The starting design is a 70-residue, three-helix minibinder set against a Post-SET domain-containing protein from Paenibacillus. Its second helix supplies much of the interface, helped by the other two and a short C-terminal tail.

Target sequence: MNAKQSSENKGRFYPDHFDQHPNEPTKDIFAINYNPKYGEGVIAKTFFRKGELIFRFQGTLLDYQTLYTLQQKQGVYIEDPYFMGKILHCCDPNTSVDMEEQVFWAIKDIKPGDFITMDYESTEDKLFRSFHCQCGSHKCRKLISGKGTHASPTE

Starting binder: QFASDDERVAYLREAAHAELGDRRFGNFMRAFERMNAARAPDGESPEEERARAAEIFRSMGRDVLLGRQR

Structure prediction before any mutation:
């Protein structure tokens, strides 16, 4: 066996029969770890510099939401239960997502062991399921419901 | 506390249904069935099939009940 490795040698998150794309996430770079407080989340295993492309994801286009979709545009959702759908929310996140190009970019330095996080209200007009955020940021919005202007404990 | 994986899955199913309501629970179940089908390996035994389905469902149910970070 040669020293050269394929994405199969690095461990895919996507099933083997799915198309293989450049910059897809692999298990040498990320882990999905269970957190008893938040459920499953994605953890970096390497360092990413601010401005770096972190990963490209793939998924199924749907006209409805599920637990594992992100909104691409009004009425159009991408479902990826294998990786992208496990990205946790933070009100002060370390990534931003481009839903047209299906790419996540680092907006802060990310260290090994950090959760990969995004702001769900940056993509979702309305979340599949609202929740009370416990990210701990001083700018935490608490109730996360989507881009709606009246997402409060009473609404 | 639970005597079997079947009982644990049944508990999580009922709890997720109550949390989401009928329409969203229907979408949750469709997502489960897509993931379950897509993760089925060639040559899987019936026992392995049940274990995989139970693990997928347990993970998704906990995500609904705990981590709603989706």
């Amino acid at each position: 066996m040669n020293a050269k490795q394929s994405s199969e040698n690095k461990g895919r998150f996507y099933p083997d029969h799915f198309d293989q794309h450049p910059n897809e996430p692999t298990k040498d770079i990320f882990a999905i770890n269970y957190n008893p407080k938040y459920g499953e989340g994605v953890i970096a295993k390497t360092f990413f510099r601010k401005g770096e492309l972190i990963f490209r994801f793939q998924g199924t286009l749907l006209d409805y939401q599920t637990l594992y979709t992100l909104q691409q545009k009004q009425g159009v959702y991408i479902e990826d239960p294998y990786f992208m759908g496990k990205i946790l929310h933070c009100c002060d996140p370390n990534t931003s997502v481009d839903m047209e190009e299906q790419v996540f970019w680092a907006i802060k330095d990310i260290k090994p062991g950090d959760f990969i996080t995004m702001d769900y209200e940056s993509t979702e007009d309305k979340l599949f399921r609202s929740f009370h955020c416990q990210c701990g940021s001083h700018k935490c919005r608490k109730l996360i419901s989507g881009k709606g202007t009246h997402a409060s404990p009473t609404e | 506390q639970f005597a079997s994986d079947d009982e644990r899955v049944a508990y999580l199913r009922e709890a997720a249904h109550a949390e989401l309501g009928d329409r969203r629970f229907g979408n949750f179940m469709r997502a489960f069935e897509r993931m379950n089908a897509a993760r089925a390996p060639d040559g899987e035994s019936p026992e392995e099939e049940r274990a995989r389905a139970a693990e997928i469902f347990r993970s998704m149910g906990r995500d609904v009940l705990l981590g709603r970070q989706r």

On helix 2, the binder's Arg34 forms a salt bridge with target Glu79, while Met35, Ala38 and Arg39 rest against target Pro81, Phe18 and Tyr82, respectively. Helix 1 meets target Phe128 and Arg129, helix 3 reaches target Tyr68 and Lys86, and the tail lies by target Tyr38, Tyr120 and Phe131. Every structure and outcome here is a prediction, untested by experiment.

## Mutant 1: position 67

Asparagine in place of Gly67 scores far below the parent, the starting design. The tail glycine only grazes target Tyr38, yet without it the model cannot place the binder reliably. So faint a contact does not explain the drop.

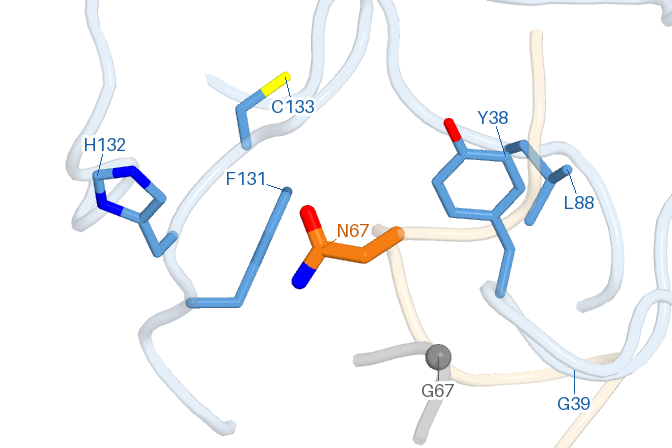
Asparagine (orange) in place of Gly67 (gray), overlaid on the parent's pose, with target Tyr38, Gly39 and Phe131 in blue. Throughout, dashed lines are the polar contacts of just the one model drawn; the discussion ignores those that don't recur across predictions.

## Mutant 2: positions 62 and 68

With serine in place of Arg62 and aspartate in place of Arg68, the model finds binding far less likely. In the parent, Arg62 brushes target Tyr34 and Arg68 leans on target Phe131; the mutant has no dependable pose. Either replacement, or the combined loss of positive charge, could be responsible.

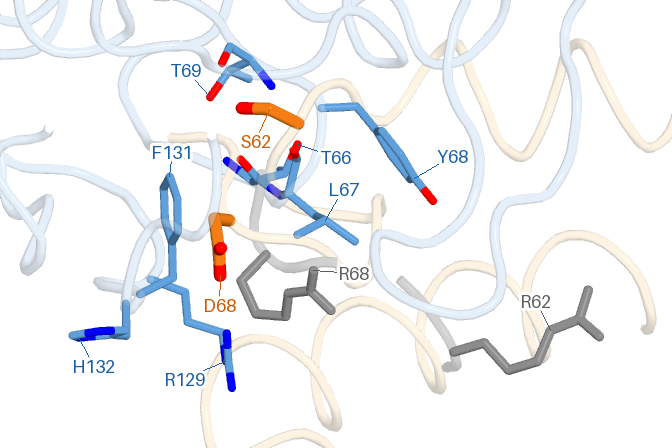
Serine in place of Arg62 and aspartate in place of Arg68, overlaid on the parent's pose near target Arg129 and Phe131.

## Mutant 3: position 68

Proline in place of Arg68 lands far below the parent. The long side chain that meets target Phe131 is gone, and no clear binding mode emerges. Proline also restricts the backbone, which may not suit this tail.

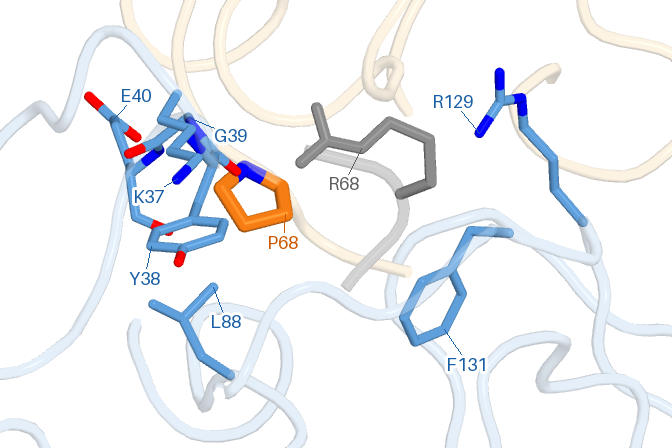
Proline in place of Arg68, superimposed on the parent's pose beside target Tyr38, Arg129 and Phe131.

## Mutant 4: positions 27 and 38

Serine in place of Asn27, together with leucine in place of Ala38, scores below the parent. Asn27 sits against target Tyr64 and Phe128 and hydrogen-bonds to the backbone of target Gln65, while Ala38 touches target Phe18. The mutant docks differently: Ser27 hydrogen-bonds to target Asp98 and Trp105, and Leu38 meets target Asp119, Glu121 and Ser122. Serine may be too short to keep the original bond.

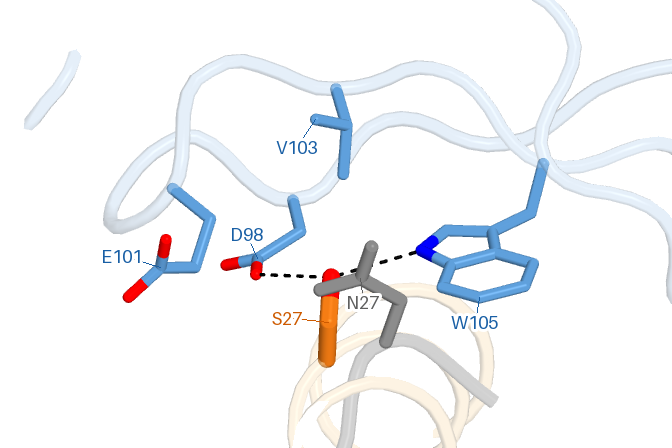
Serine in place of Asn27 near target Asp98, Glu101 and Trp105, with the parent overlaid on the new pose.

## Mutant 5: positions 24 and 68

Glutamine in place of Arg24 and lysine in place of Arg68 score level with the parent and are not kept. Gln24 still touches target Phe128 and avoids arginine's like-charge encounter with target Lys126, but loses a hydrogen bond to the Phe128 backbone. Lys68 trades target Phe131 for hydrogen bonds with target Leu67, Gly85 and Tyr120. Gains and losses may cancel.

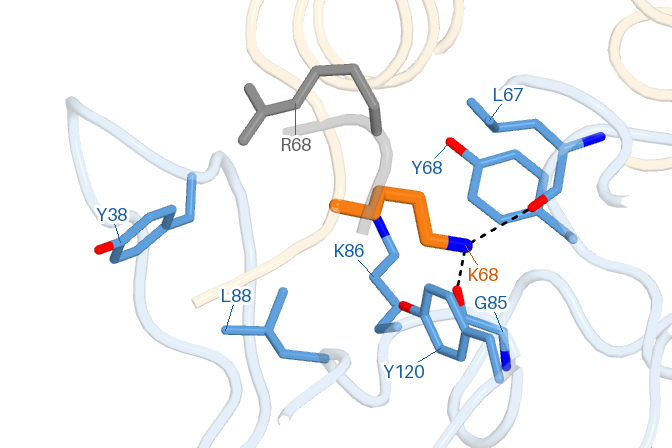
Lysine in place of Arg68, among target Leu67, Gly85 and Tyr120.

## Mutant 6: position 68

By the model, glycine in place of Arg68 makes binding much less likely. No side chain remains to meet target Phe131, and the binder's placement becomes uncertain. A floppier tail could add to the cost.

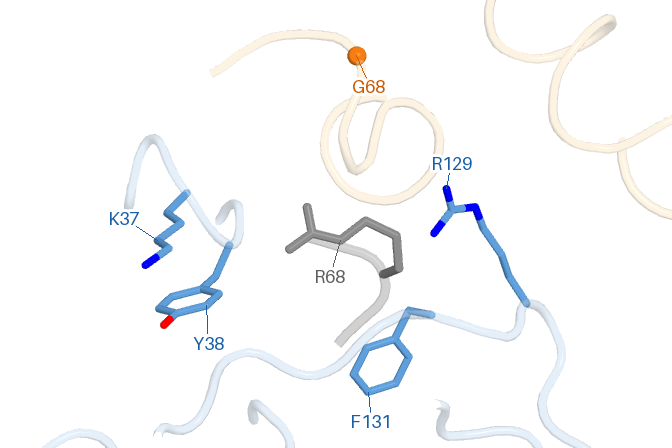
Glycine in place of Arg68, overlaid on the parent's pose by target Tyr38 and Phe131.

## Mutant 7: position 70

Tyrosine in place of Arg70 falls far below the parent. The terminal arginine lies against target Leu67 and Tyr120, whereas the mutant finds no convincing pose. A rigid, neutral ring may be a poor substitute for a flexible, positive side chain here.

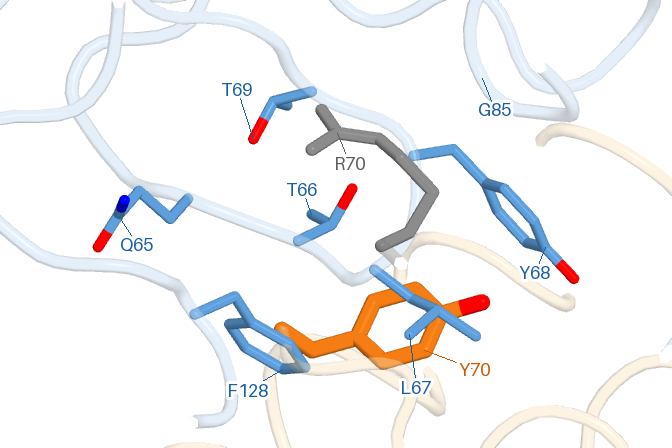
Tyrosine in place of Arg70, superimposed on the parent's pose near target Leu67, Tyr68 and Gly85.

## Mutant 8: position 38

On its own, leucine in place of Ala38 scores below the parent. Alanine fits against target Phe18, while leucine only skims target His17, Phe18 and Tyr82, so its branched bulk apparently buys no packing. It does stay at this patch, suggesting that Ser27 contributes to the move in mutant 4.

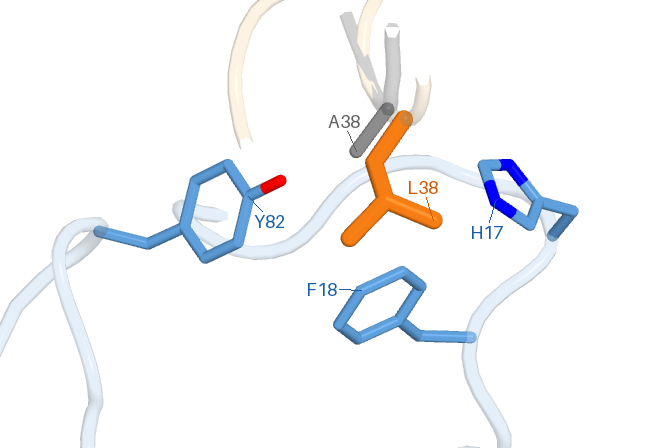
Leucine in place of Ala38, facing target His17, Phe18 and Tyr82.

## Mutant 9: positions 35 and 38

With arginine in place of Met35 and glutamate in place of Ala38, the design is more likely to bind, by the model. Arg35 keeps the contact with target Pro81 and adds target Tyr82, despite sitting near the target's positive Lys86. Glu38 retains target Phe18 and hydrogen-bonds to that same tyrosine. Engaging Tyr82 plausibly helps, though the credit cannot be divided. Both replacements enter the new parent.

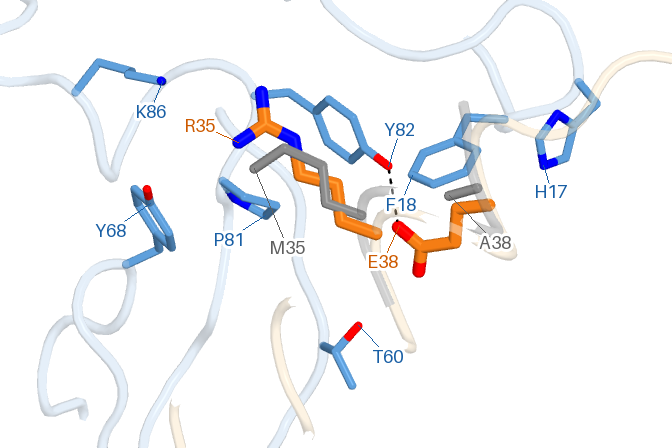
Arginine in place of Met35 and glutamate in place of Ala38, with target Phe18, Pro81, Tyr82 and Lys86.

## Mutant 10: position 34

Phenylalanine in place of Arg34 scores far below this new parent. Arginine packs against target Leu62, hydrogen-bonds to target Tyr64 and pairs with target Glu79. Phenylalanine can supply neither polar interaction, probably the reason the model settles on no pose.

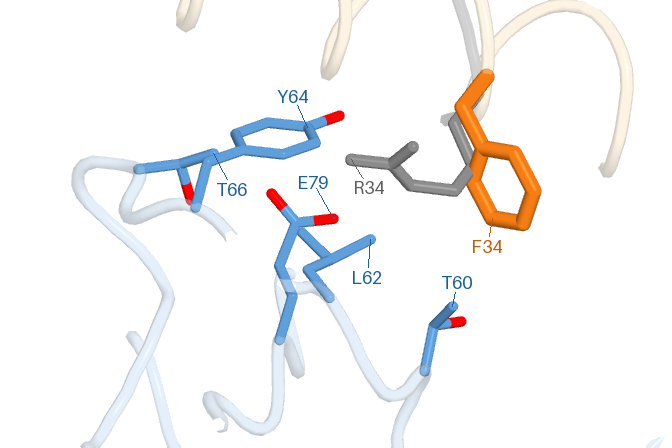
Phenylalanine in place of Arg34, beside target Leu62, Tyr64 and Glu79.

## Mutant 11: position 39

Asparagine in place of Arg39 scores above the parent. Where arginine simply rests on target Tyr82, the shorter amide forms a hydrogen bond with it. That seems to outweigh the loss of packing between binder Glu19 and target Arg129. Asn39 is carried forward.

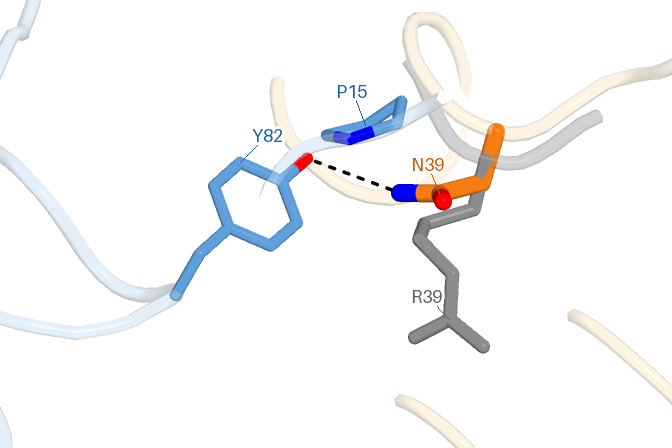
Asparagine in place of Arg39, next to target Pro15 and Tyr82.

## Mutant 12: position 68

In the updated parent, proline in place of Arg68 makes predicted binding far less likely. Arg68 now only brushes target Tyr38, Glu40, Gly85 and Phe131, yet the mutant cannot be placed reliably. This hints at an effect on tail shape more than on direct contacts.

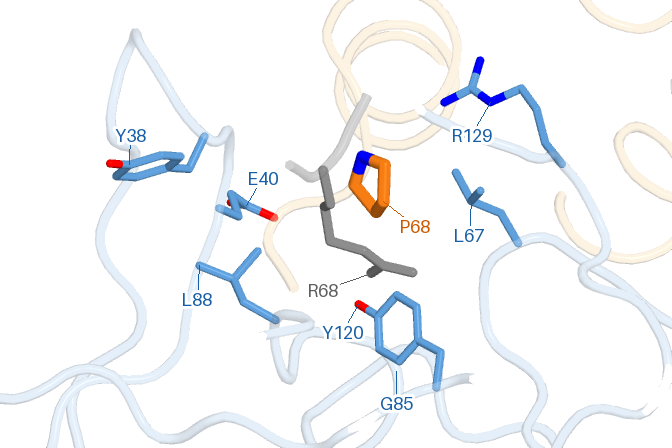
Proline in place of Arg68, overlaid on the parent's pose among target Tyr38, Glu40 and Gly85.

## Mutant 13: position 69

Aspartate in place of Gln69 drops the design far below the parent. Glutamine lies against target Tyr38, and their backbones share a hydrogen bond. The mutant lacks a trustworthy pose, perhaps because a short, charged side chain is costly to tuck beside that aromatic residue.

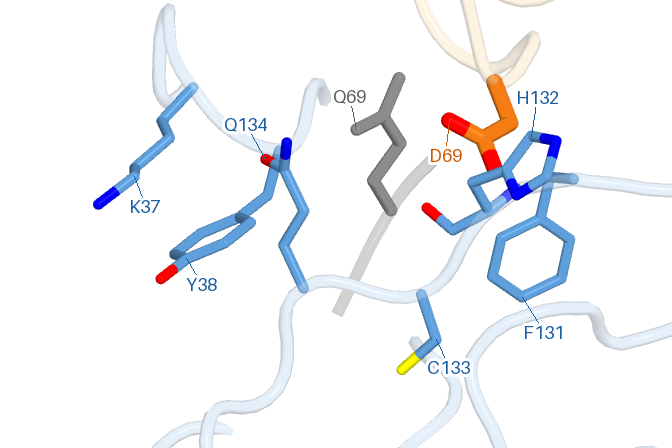
Aspartate in place of Gln69, superimposed on the parent's pose near target Lys37, Tyr38 and Phe131.

## Mutant 14: positions 35 and 67

Methionine in place of Arg35, with asparagine in place of Gly67, leaves predicted binding about unchanged. Met35 keeps target Pro81 and Tyr82 without putting a positive charge near target Lys86. Where glycine makes only glancing contacts, Asn67 nestles against target Gly39 and Glu40, hydrogen-bonds to the latter's backbone and uses its own backbone to bond with target Arg129. Asparagine is tolerated here, unlike in mutant 1, but neither replacement is kept.

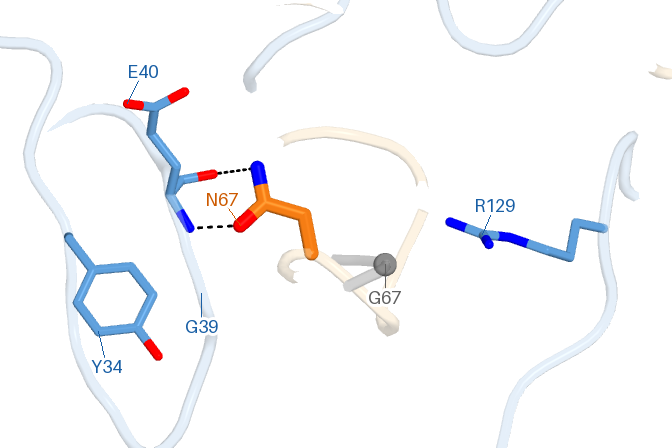
Asparagine in place of Gly67, with target Gly39, Glu40 and Arg129.

## Mutant 15: positions 34 and 68

Prolines in place of both Arg34 and Arg68 score far below the parent. No credible pose remains. Pro34 removes the links to target Leu62, Tyr64 and Glu79 and probably disturbs helix 2, although mutant 12 shows that Pro68 alone suffices for a large drop.

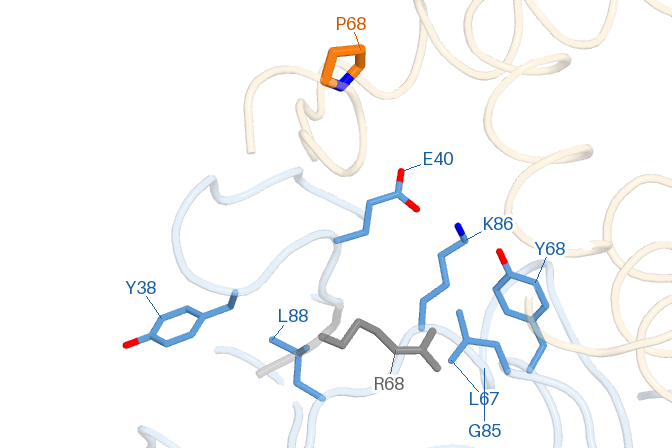
Proline in place of Arg68, overlaid on the parent's pose by target Tyr38, Glu40 and Lys86.

## Mutant 16: positions 67 and 68

Asparagine in place of Gly67 plus proline in place of Arg68 is more likely to bind than the parent, by the model. Asn67 repeats its contacts with target Gly39, Glu40 and Arg129, while Pro68 merely grazes target Arg129 and Phe131. Elsewhere, binder Leu20, Phe28 and Gln69 gain packing against target Arg129, Leu67 and Leu88, respectively.

Only Asn67 separates this design from mutant 12, so the neighbor changes how proline fares. Perhaps asparagine anchors the tail in a shape that proline can support. This mutant becomes the parent.

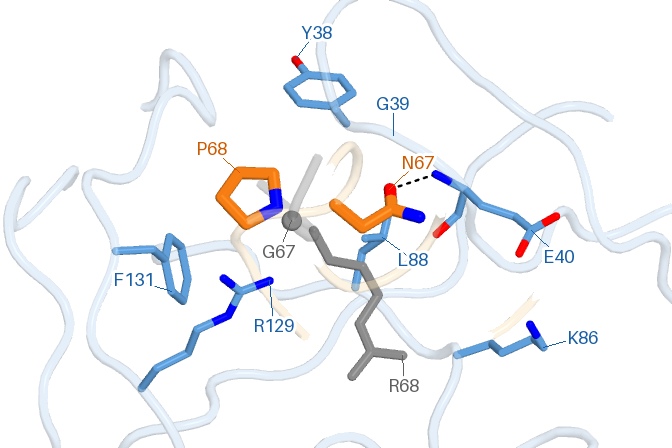
Asparagine in place of Gly67 and proline in place of Arg68, with target Gly39, Glu40, Arg129 and Phe131.

## Mutant 17: position 8

Alanine in place of Arg8 scores below the parent. Neither residue makes lasting contact with the target from this spot on helix 1, so the effect is presumably indirect. Binder Leu20 and Phe28 lose their new packing, and binder Asp63 loses its salt bridge with target Lys86, although Gln69 in the tail gains a hydrogen bond to the backbone of target Gln134.

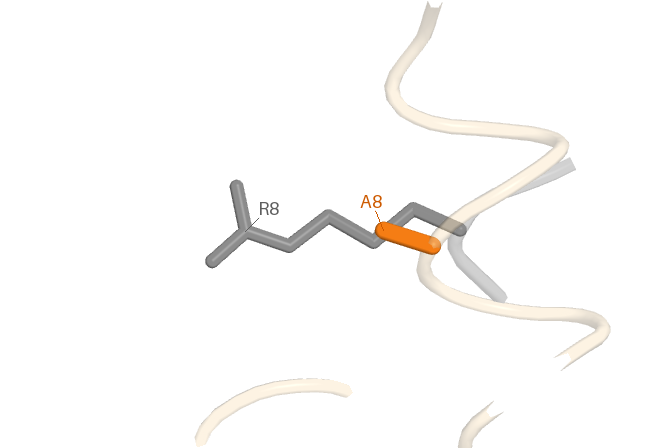
Alanine in place of Arg8, with no target residue near enough to draw.

## Mutant 18: position 68

The model rates tryptophan in place of Pro68 far less likely to bind. Proline touches target Arg129 and Phe131 only lightly, but without it the pose is unresolved. The large ring may fit poorly, or the tail may miss proline's constraint.

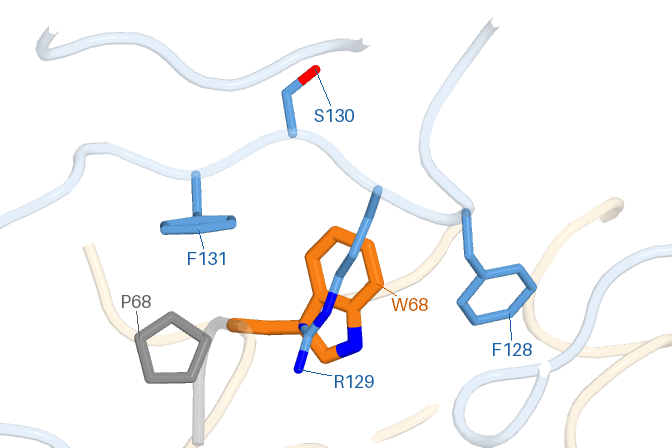
Tryptophan in place of Pro68, superimposed on the parent's pose beside target Phe128, Arg129 and Phe131.

## Mutant 19: position 34

Tyrosine in place of Arg34 comes in below the parent. The ring rests on target Thr60, giving up arginine's interactions with target Leu62, Tyr64 and Glu79. Binder Phe28 also leaves target Leu67, and binder Arg30 loses its hydrogen bond to target Tyr64. As with phenylalanine, a ring seems unable to stand in for arginine's charge and reach.

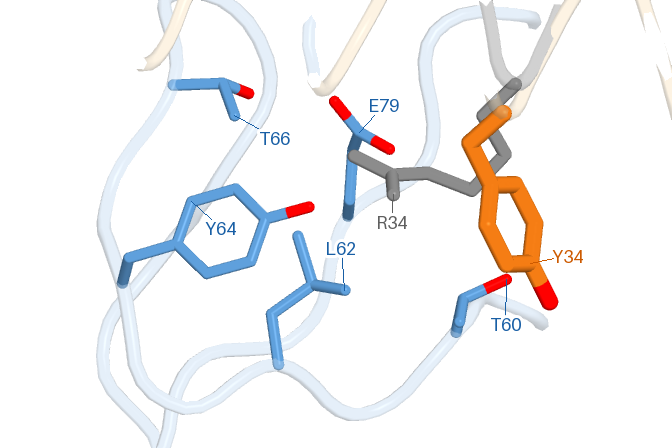
Tyrosine in place of Arg34, among target Thr60, Leu62, Tyr64 and Glu79.

## What the predictions favor

The best design is mutant 16, which scores far above the start and carries Arg35, Glu38, Asn39, Asn67 and Pro68.

Its sequence: QFASDDERVAYLREAAHAELGDRRFGNFMRAFERRNAENAPDGESPEEERARAAEIFRSMGRDVLLNPQR

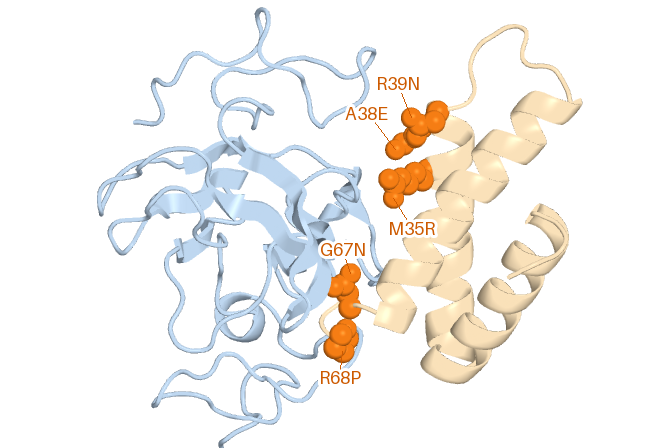
The whole final complex, with the target pale blue, the binder pale orange and the side chains that differ from the start as orange spheres.

Along helix 2, the predictions favor side chains that combine packing with polar bonds. Binder position 34 wants arginine, facing target Tyr64 and Glu79. Glutamate at 38 and asparagine at 39 both hydrogen-bond to target Tyr82, while either arginine or methionine at 35 can cover target Pro81. Binder Asn27 holds the backbone of target Gln65, and on helix 3 the acidic Asp63 engages target Tyr68 and Lys86.

In the binder's tail, the model prefers Asn67 and Pro68 as a pair, followed by glutamine against target Leu88, His89, Tyr120 and Phe131, and then arginine bonding to the backbones of target Glu40 and Gly85. Context matters, since Asn67 fares well only in designs that also carry Glu38 and Asn39.

The predictions argue against aromatic rings at binder position 34, leucine at 38, glycine or tryptophan at 68, proline at 68 after Gly67, aspartate at 69 and tyrosine at 70. They also favor keeping the binder's Arg8 over alanine, even though it sits away from the interface.